# Substitutions in an antibody Fv against a PqqD family chaperone

The target is a lasso peptide biosynthesis PqqD family chaperone from Actinomycetes.

Target sequence: MSVSLAAHVTVVDTDGDAMVLLDERTGKYRQLNPTGALVLRLLLRGATAEDAAAALAERYPQAGAGAGEDVARLLGALRQAGLLRH

Starting Fv, numbered sequentially along each chain: VH: EVQLVESGGDLVKPGGSLKLSCAASGFTFSKYEMSWVRQTPDKRLEWVATINKGGELKYYPDTVKGRFTISRDNAKNTLYLQMSSLKSEDTAMYYCTRDNIPSRDYETKETYWGQGTSVTVSS VL: NIMMTQSPSSLAVSAGEKVTMNCKSSQSLLFSRYKTNFLAWYQQKPGQSPKLLIYWDSKRASGVPDRFTGSGSGTDFTLTISSVQTEDLAVYYCHQDYLLPPWTFGGGTKLEIK

All structures and binding outcomes here are computed, not measured.

## The light chain loops and target Asp51 and Glu58

Step 1 combines light Phe31Asp and light Tyr34Pro, both in CDR-L1. Phe31 lies against Asp51, Ala54, Ala55 and Glu58 on a target helix, while Tyr34 touches Asp51 and hydrogen-bonds to it. Against the starting design, the variant is predicted to bind far worse, and it has no reliable placement on the target.

Aspartate probably brings unwelcome negative charge to an acidic surface, and proline cannot supply the tyrosine's hydrogen bond, but their effects cannot be separated. The starting design remains the parent sequence, meaning the best so far, on which the next step builds.

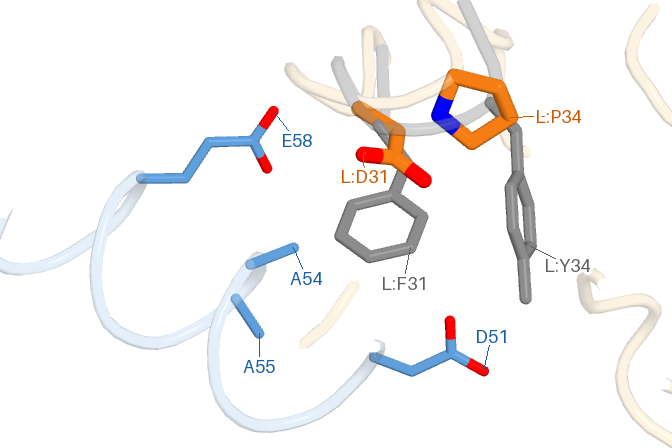
Light Phe31Asp and Tyr34Pro are overlaid on the parent pose by target Asp51, Ala54, Ala55 and Glu58, with old side chains gray, new ones orange and target residues blue. Only one of the repeated predictions is pictured each time, with dashes for its possible hydrogen bonds; the description keeps to bonds found in a majority of the models.

Step 2 pairs heavy Asn52Ser with light Phe31Ile. Asn52, in CDR-H2, only grazes target Leu44, whereas Phe31 covers the helix from Asp51 to Glu58. From what the model says, the pair likely diminishes binding a great deal. No convincing bound arrangement emerges. A branched isoleucine may be a poor stand-in for a flat ring, though serine could also contribute. Neither substitution is kept.

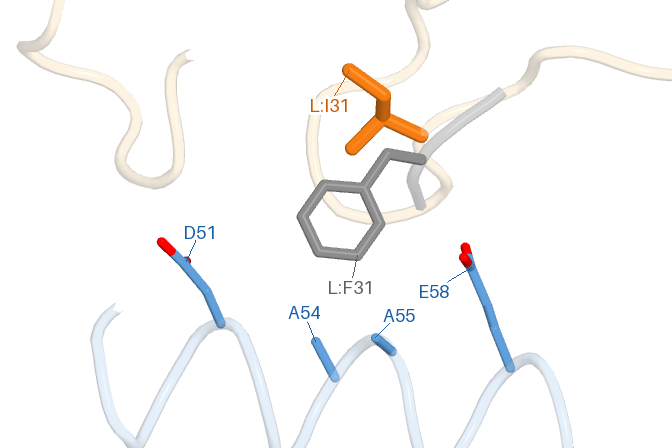
Light Phe31Ile is overlaid on the parent pose beside target Asp51, Ala54, Ala55 and Glu58.

Step 3 makes light Leu30Tyr, at a CDR-L1 position that just brushes target Glu58. The tyrosine form is predicted to grip the target more tightly and becomes the parent sequence. Tyr30 has the same marginal contact, so the contacts do not explain the gain. An effect on loop shape is one possibility.

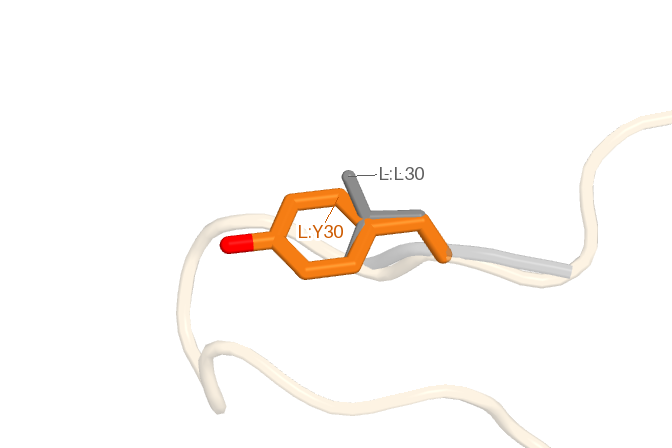
Light Leu30Tyr is shown with no target residue near enough to draw.

Step 4 tries light Phe31Trp with light Ser32Arg. Next to the Phe31 ring on the helix, Ser32 hydrogen-bonds to target Glu58 through both backbone and side chain. With this pair in place, the Fv is expected to bind far more loosely, and the parent sequence stands.

Trp31 merely skims target Asp51 and Arg32 finds no lasting contact, although light Arg33 gains a salt bridge to target Glu50. The larger side chains probably keep the loop from seating, even though arginine's charge would seem to suit this helix.

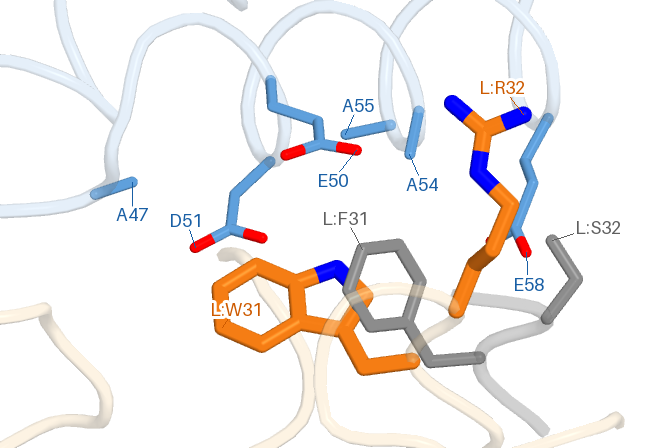
Light Phe31Trp and Ser32Arg appear with target Ala47, Glu50, Asp51, Ala54, Ala55 and Glu58.

## CDR-H2 and CDR-L3

Step 5 combines heavy Glu56Asp with light Leu100Tyr. Glu56, in CDR-H2, rests on target loop residue Leu5, and Leu100, in CDR-L3, nestles against the helical target residues Arg41, Leu42 and Arg45. Once both are introduced, the Fv becomes a much weaker binder in the prediction, and both are dropped. The model cannot place it with confidence. Tyrosine may be too bulky for the leucine's site, but this step does not isolate it.

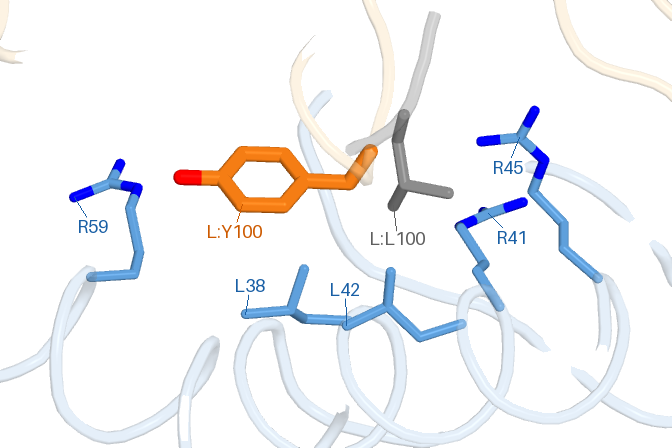
Light Leu100Tyr is shown among target Leu38, Arg41, Leu42, Arg45 and Arg59.

Step 6 makes heavy Asn52Trp and light Tyr98Asn. Asn52 is in faint contact with target Leu44, and Tyr98, in CDR-L3, hydrogen-bonds to target Glu58. In their presence, modelled binding appears sharply diminished, with no dependable pose. Asparagine is probably too short to reach Glu58, and tryptophan may crowd the region around Leu44. Either could be responsible, and the parent sequence is unchanged.

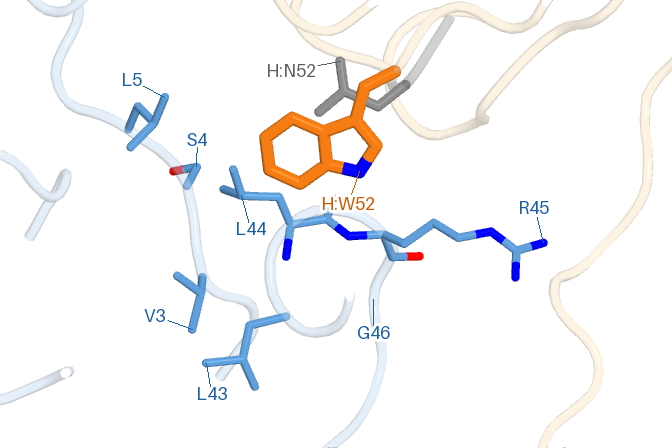
Heavy Asn52Trp is overlaid on the parent pose near target residues including Leu5, Leu44, Arg45 and Gly46.

Step 7 is heavy Leu57Met alone. This CDR-H2 leucine sits against target Val11, on a strand, and Arg41 and Leu44, on a helix. Compared with the parent sequence, predicted binding is about equivalent. Methionine keeps Val11 and Leu44 and exchanges Arg41 for target Met19, which looks like an even trade on a largely hydrophobic patch. Leucine stays.

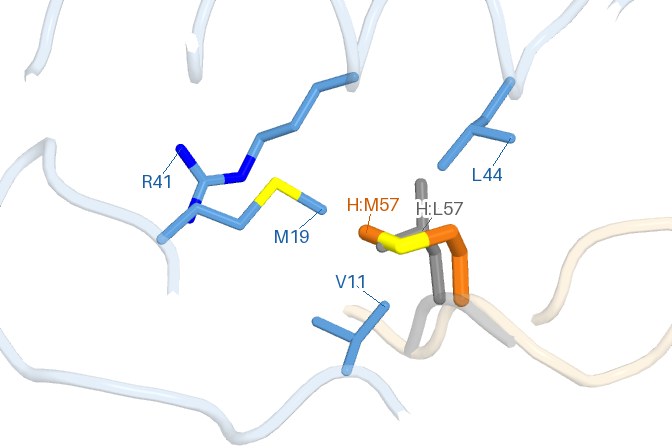
Heavy Leu57Met appears with target Val11, Met19, Arg41 and Leu44.

## Light chain side chains on the target helices

Step 8 takes light Phe31Ile by itself, replacing the ring that spans target Asp51, Ala54, Ala55 and Glu58. According to the model, it likely weakens binding severely, and it is discarded.

The variant has no trustworthy pose, so isoleucine alone could account for the loss in step 2. Alanines leave a shallow stretch on a helix surface, and a flat phenyl ring plausibly covers it in a way that a shorter, branched side chain cannot.

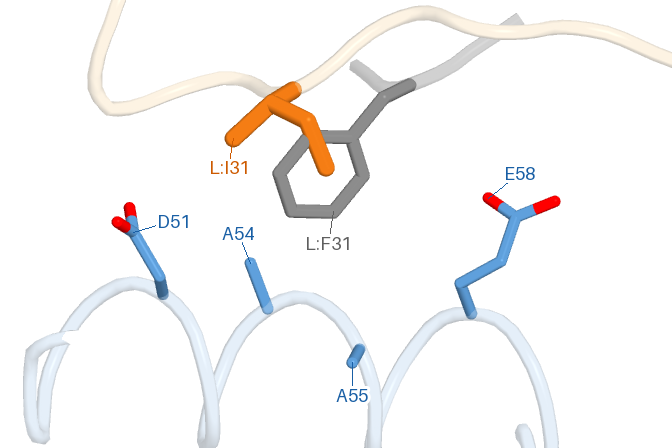
Light Phe31Ile is shown with target Asp51, Ala54, Ala55 and Glu58.

Step 9 joins light Tyr34Asp to light Leu100Val. Tyr34 hydrogen-bonds to target Asp51, and Leu100 contacts target Arg41, Leu42 and Arg45. This form is computed to hold the target far less tightly and is not kept. Its position on the target is uncertain. The new aspartate may repel Asp51, and valine may underfill the leucine's site, in unknown proportions.

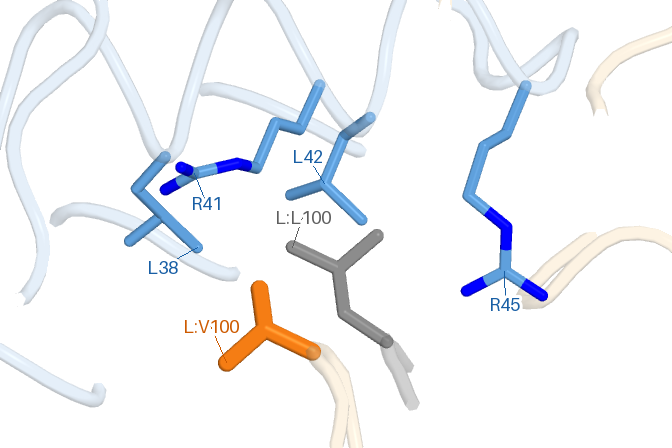
Light Leu100Val appears beside target Leu38, Arg41, Leu42 and Arg45.

Step 10 makes only light Tyr34Lys, again replacing the residue that leans on and hydrogen-bonds to target Asp51. With lysine there, the Fv is predicted to bind more loosely, so tyrosine stays. Lys34 makes no stable target contact despite its complementary charge. The rigid ring probably holds its hydroxyl in position, while a flexible lysine can drift into solvent.

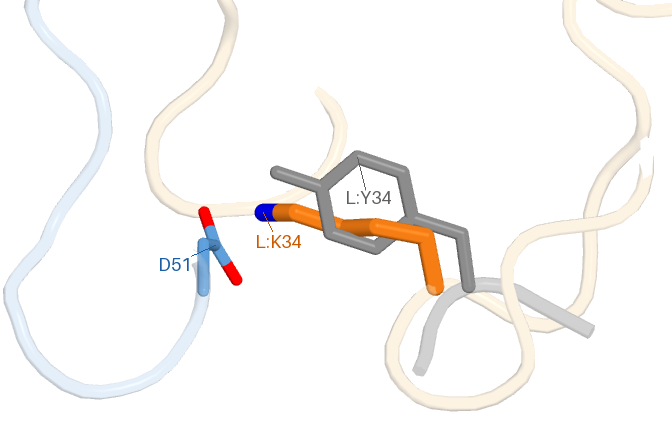
Light Tyr34Lys is shown with target Asp51.

## Around target Arg41, Arg45 and Leu5

Step 11 combines heavy Lys53Leu and heavy Tyr59Glu in CDR-H2. In the parent sequence, Lys53 scarcely reaches target Ser2, and Tyr59 only lightly touches target Arg41. Once they are introduced, the Fv becomes a tighter binder in the model, and both carry forward.

Glu59 forms a salt bridge with Arg41, Leu53 has no persistent contact, and heavy Glu56 now also touches target Leu44. The new charge pair is the most obvious explanation, although removing a lysine near an arginine-bearing surface might help too, and neither substitution is tested alone.

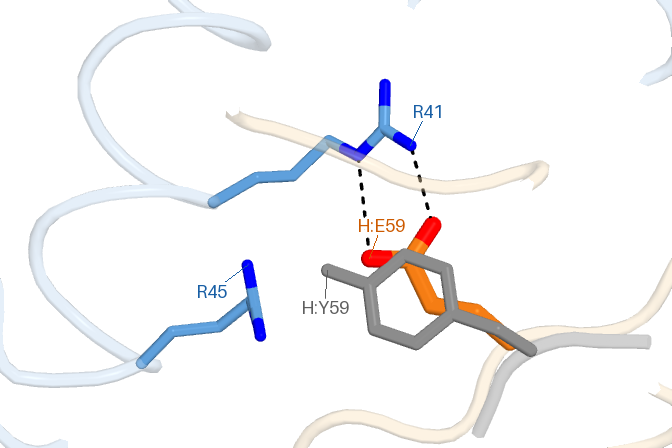
Heavy Tyr59Glu appears with target Arg41 and Arg45.

Step 12 pairs heavy Glu56Asp with heavy Ile101Trp. Glu56 hydrogen-bonds to the backbone of target Leu5 and touches Leu5 and Leu44, while Ile101, in CDR-H3, rests on target Arg45. With both present, predicted binding appears enhanced, and this variant becomes the parent sequence.

Asp56 gives up Leu44 but retains its hydrogen bond and contact with Leu5. Trp101 spreads over target Leu42, Arg45 and Ala47. That wider coverage plausibly helps, though the gain belongs to the pair. The tolerance of Asp56 here also points to light Leu100Tyr as the likelier problem in step 5.

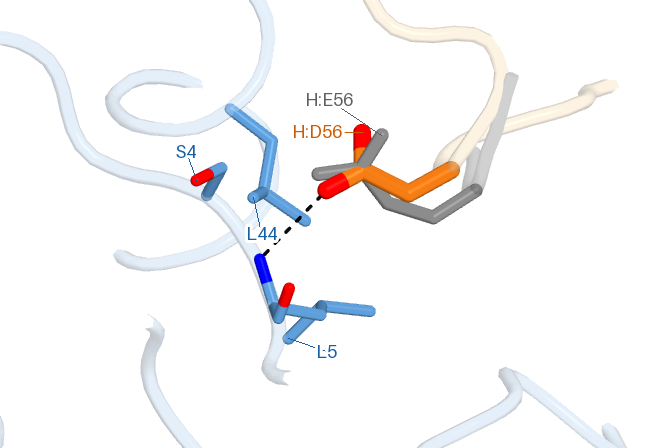
Heavy Glu56Asp is shown near target Ser4, Leu5 and Leu44.

Step 13 makes light Leu100Pro, where the leucine now lies against target Leu38, Arg41 and Leu42. Relative to the parent sequence, computed binding is far worse, and leucine is retained. Proline still touches Leu38 and Arg41 but loses Leu42. It probably reaches less far into this hydrophobic site, and it may also distort CDR-L3 by restricting the backbone.

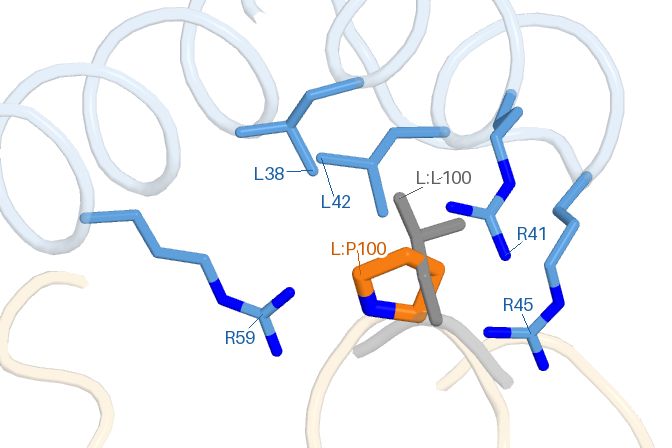
Light Leu100Pro appears among target Leu38, Arg41, Leu42, Arg45 and Arg59.

Step 14 tries heavy Asp56Trp, replacing the residue that touches target Leu5 and hydrogen-bonds to its backbone. The model suggests that this greatly diminishes binding, so aspartate stays. Tryptophan lies against target Ser4 and Leu5, but the hydrogen bond is gone. The position seems to need an acceptor, which aspartate and glutamate both offer and an indole does not.

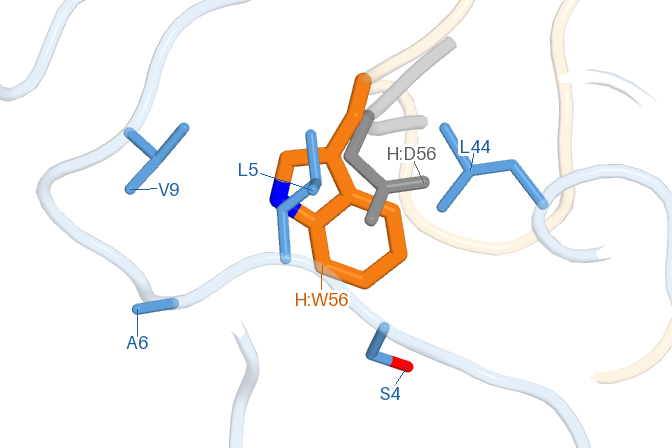
Heavy Asp56Trp is shown with target Ser4, Leu5, Ala6, Val9 and Leu44.

## Target Leu44 and the acidic helix

Step 15 combines heavy Asn52Asp with light Phe31Ile. In this parent sequence, Asn52 hydrogen-bonds to the backbone of target Leu44, and Phe31 still covers target Asp51, Ala54, Ala55 and Glu58. The resulting form is predicted to grip much less tightly and is set aside.

Asp52 touches Leu44 without the hydrogen bond, and Ile31 only grazes Glu58. Light Pro101 also loses its backbone hydrogen bond to target Arg41. Heavy Glu33 gains packing against target Arg45, and heavy Arg104 a salt bridge to target Glu50, but these apparently do not compensate. Given step 8, isoleucine may suffice to explain the loss, leaving the cost of Asp52 unknown.

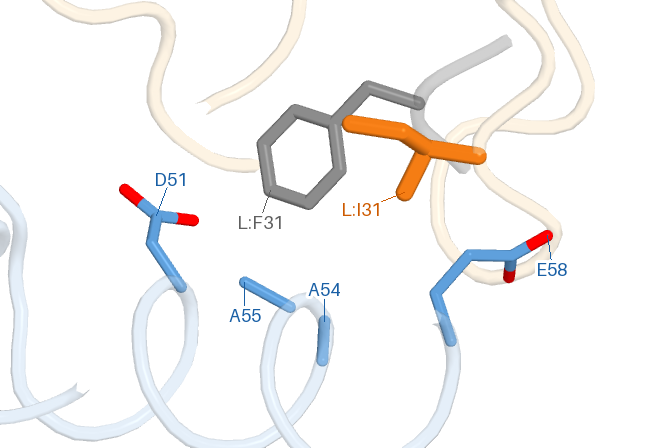
Light Phe31Ile appears alongside target Asp51, Ala54, Ala55 and Glu58.

## The whole interface

The best design overall comes from step 12 and carries light Leu30Tyr with heavy Lys53Leu, Glu56Asp, Tyr59Glu and Ile101Trp. It is predicted to bind far better than the starting Fv, with a confidently modelled interface.

Its sequence: VH: EVQLVESGGDLVKPGGSLKLSCAASGFTFSKYEMSWVRQTPDKRLEWVATINLGGDLKEYPDTVKGRFTISRDNAKNTLYLQMSSLKSEDTAMYYCTRDNWPSRDYETKETYWGQGTSVTVSS VL: NIMMTQSPSSLAVSAGEKVTMNCKSSQSLYFSRYKTNFLAWYQQKPGQSPKLLIYWDSKRASGVPDRFTGSGSGTDFTLTISSVQTEDLAVYYCHQDYLLPPWTFGGGTKLEIK

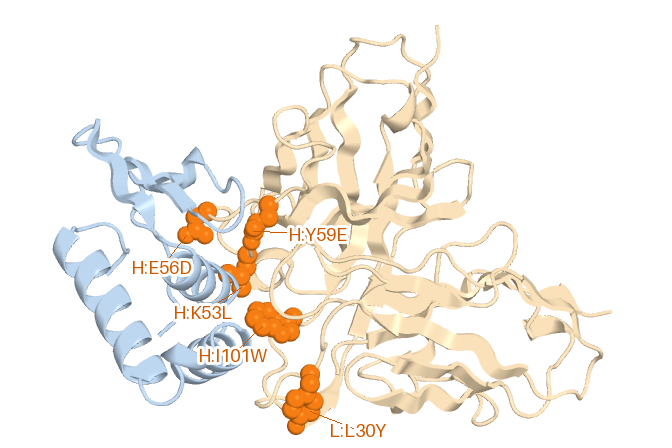
The whole complex shows the target in pale blue and the Fv in pale orange, with side chains that differ from the start as orange spheres.

On the target's acidic helix, the predictions favor light Phe31 over Ala54 and Ala55, a small hydrogen-bonding light Ser32 at Glu58, and a positive light Arg33 at Asp51. They also prefer tyrosine to leucine at light 30 and to lysine at light 34, although neither tyrosine is a main contact in the best design.

Around the target's arginines, they favor acidic partners beside hydrophobic packing. Heavy Glu33 pairs with Arg45 and heavy Glu59 with Arg41, while heavy Trp101 and light Trp103 lie against Arg45. Light Leu100 reaches target Leu38 and Leu42, and heavy 57 accepts leucine or methionine against Leu44. The target backbone is held by polar side chains, heavy Asn52 at Leu44 and an acidic heavy 56 at Leu5.

The clearest things to avoid, each predicted to weaken binding by itself, are isoleucine at light 31, lysine at light 34, proline at light 100 and tryptophan at heavy 56. Every variant that replaces light Phe31 or light Leu100 fares far worse in the model, so the predictions favor leaving both in place.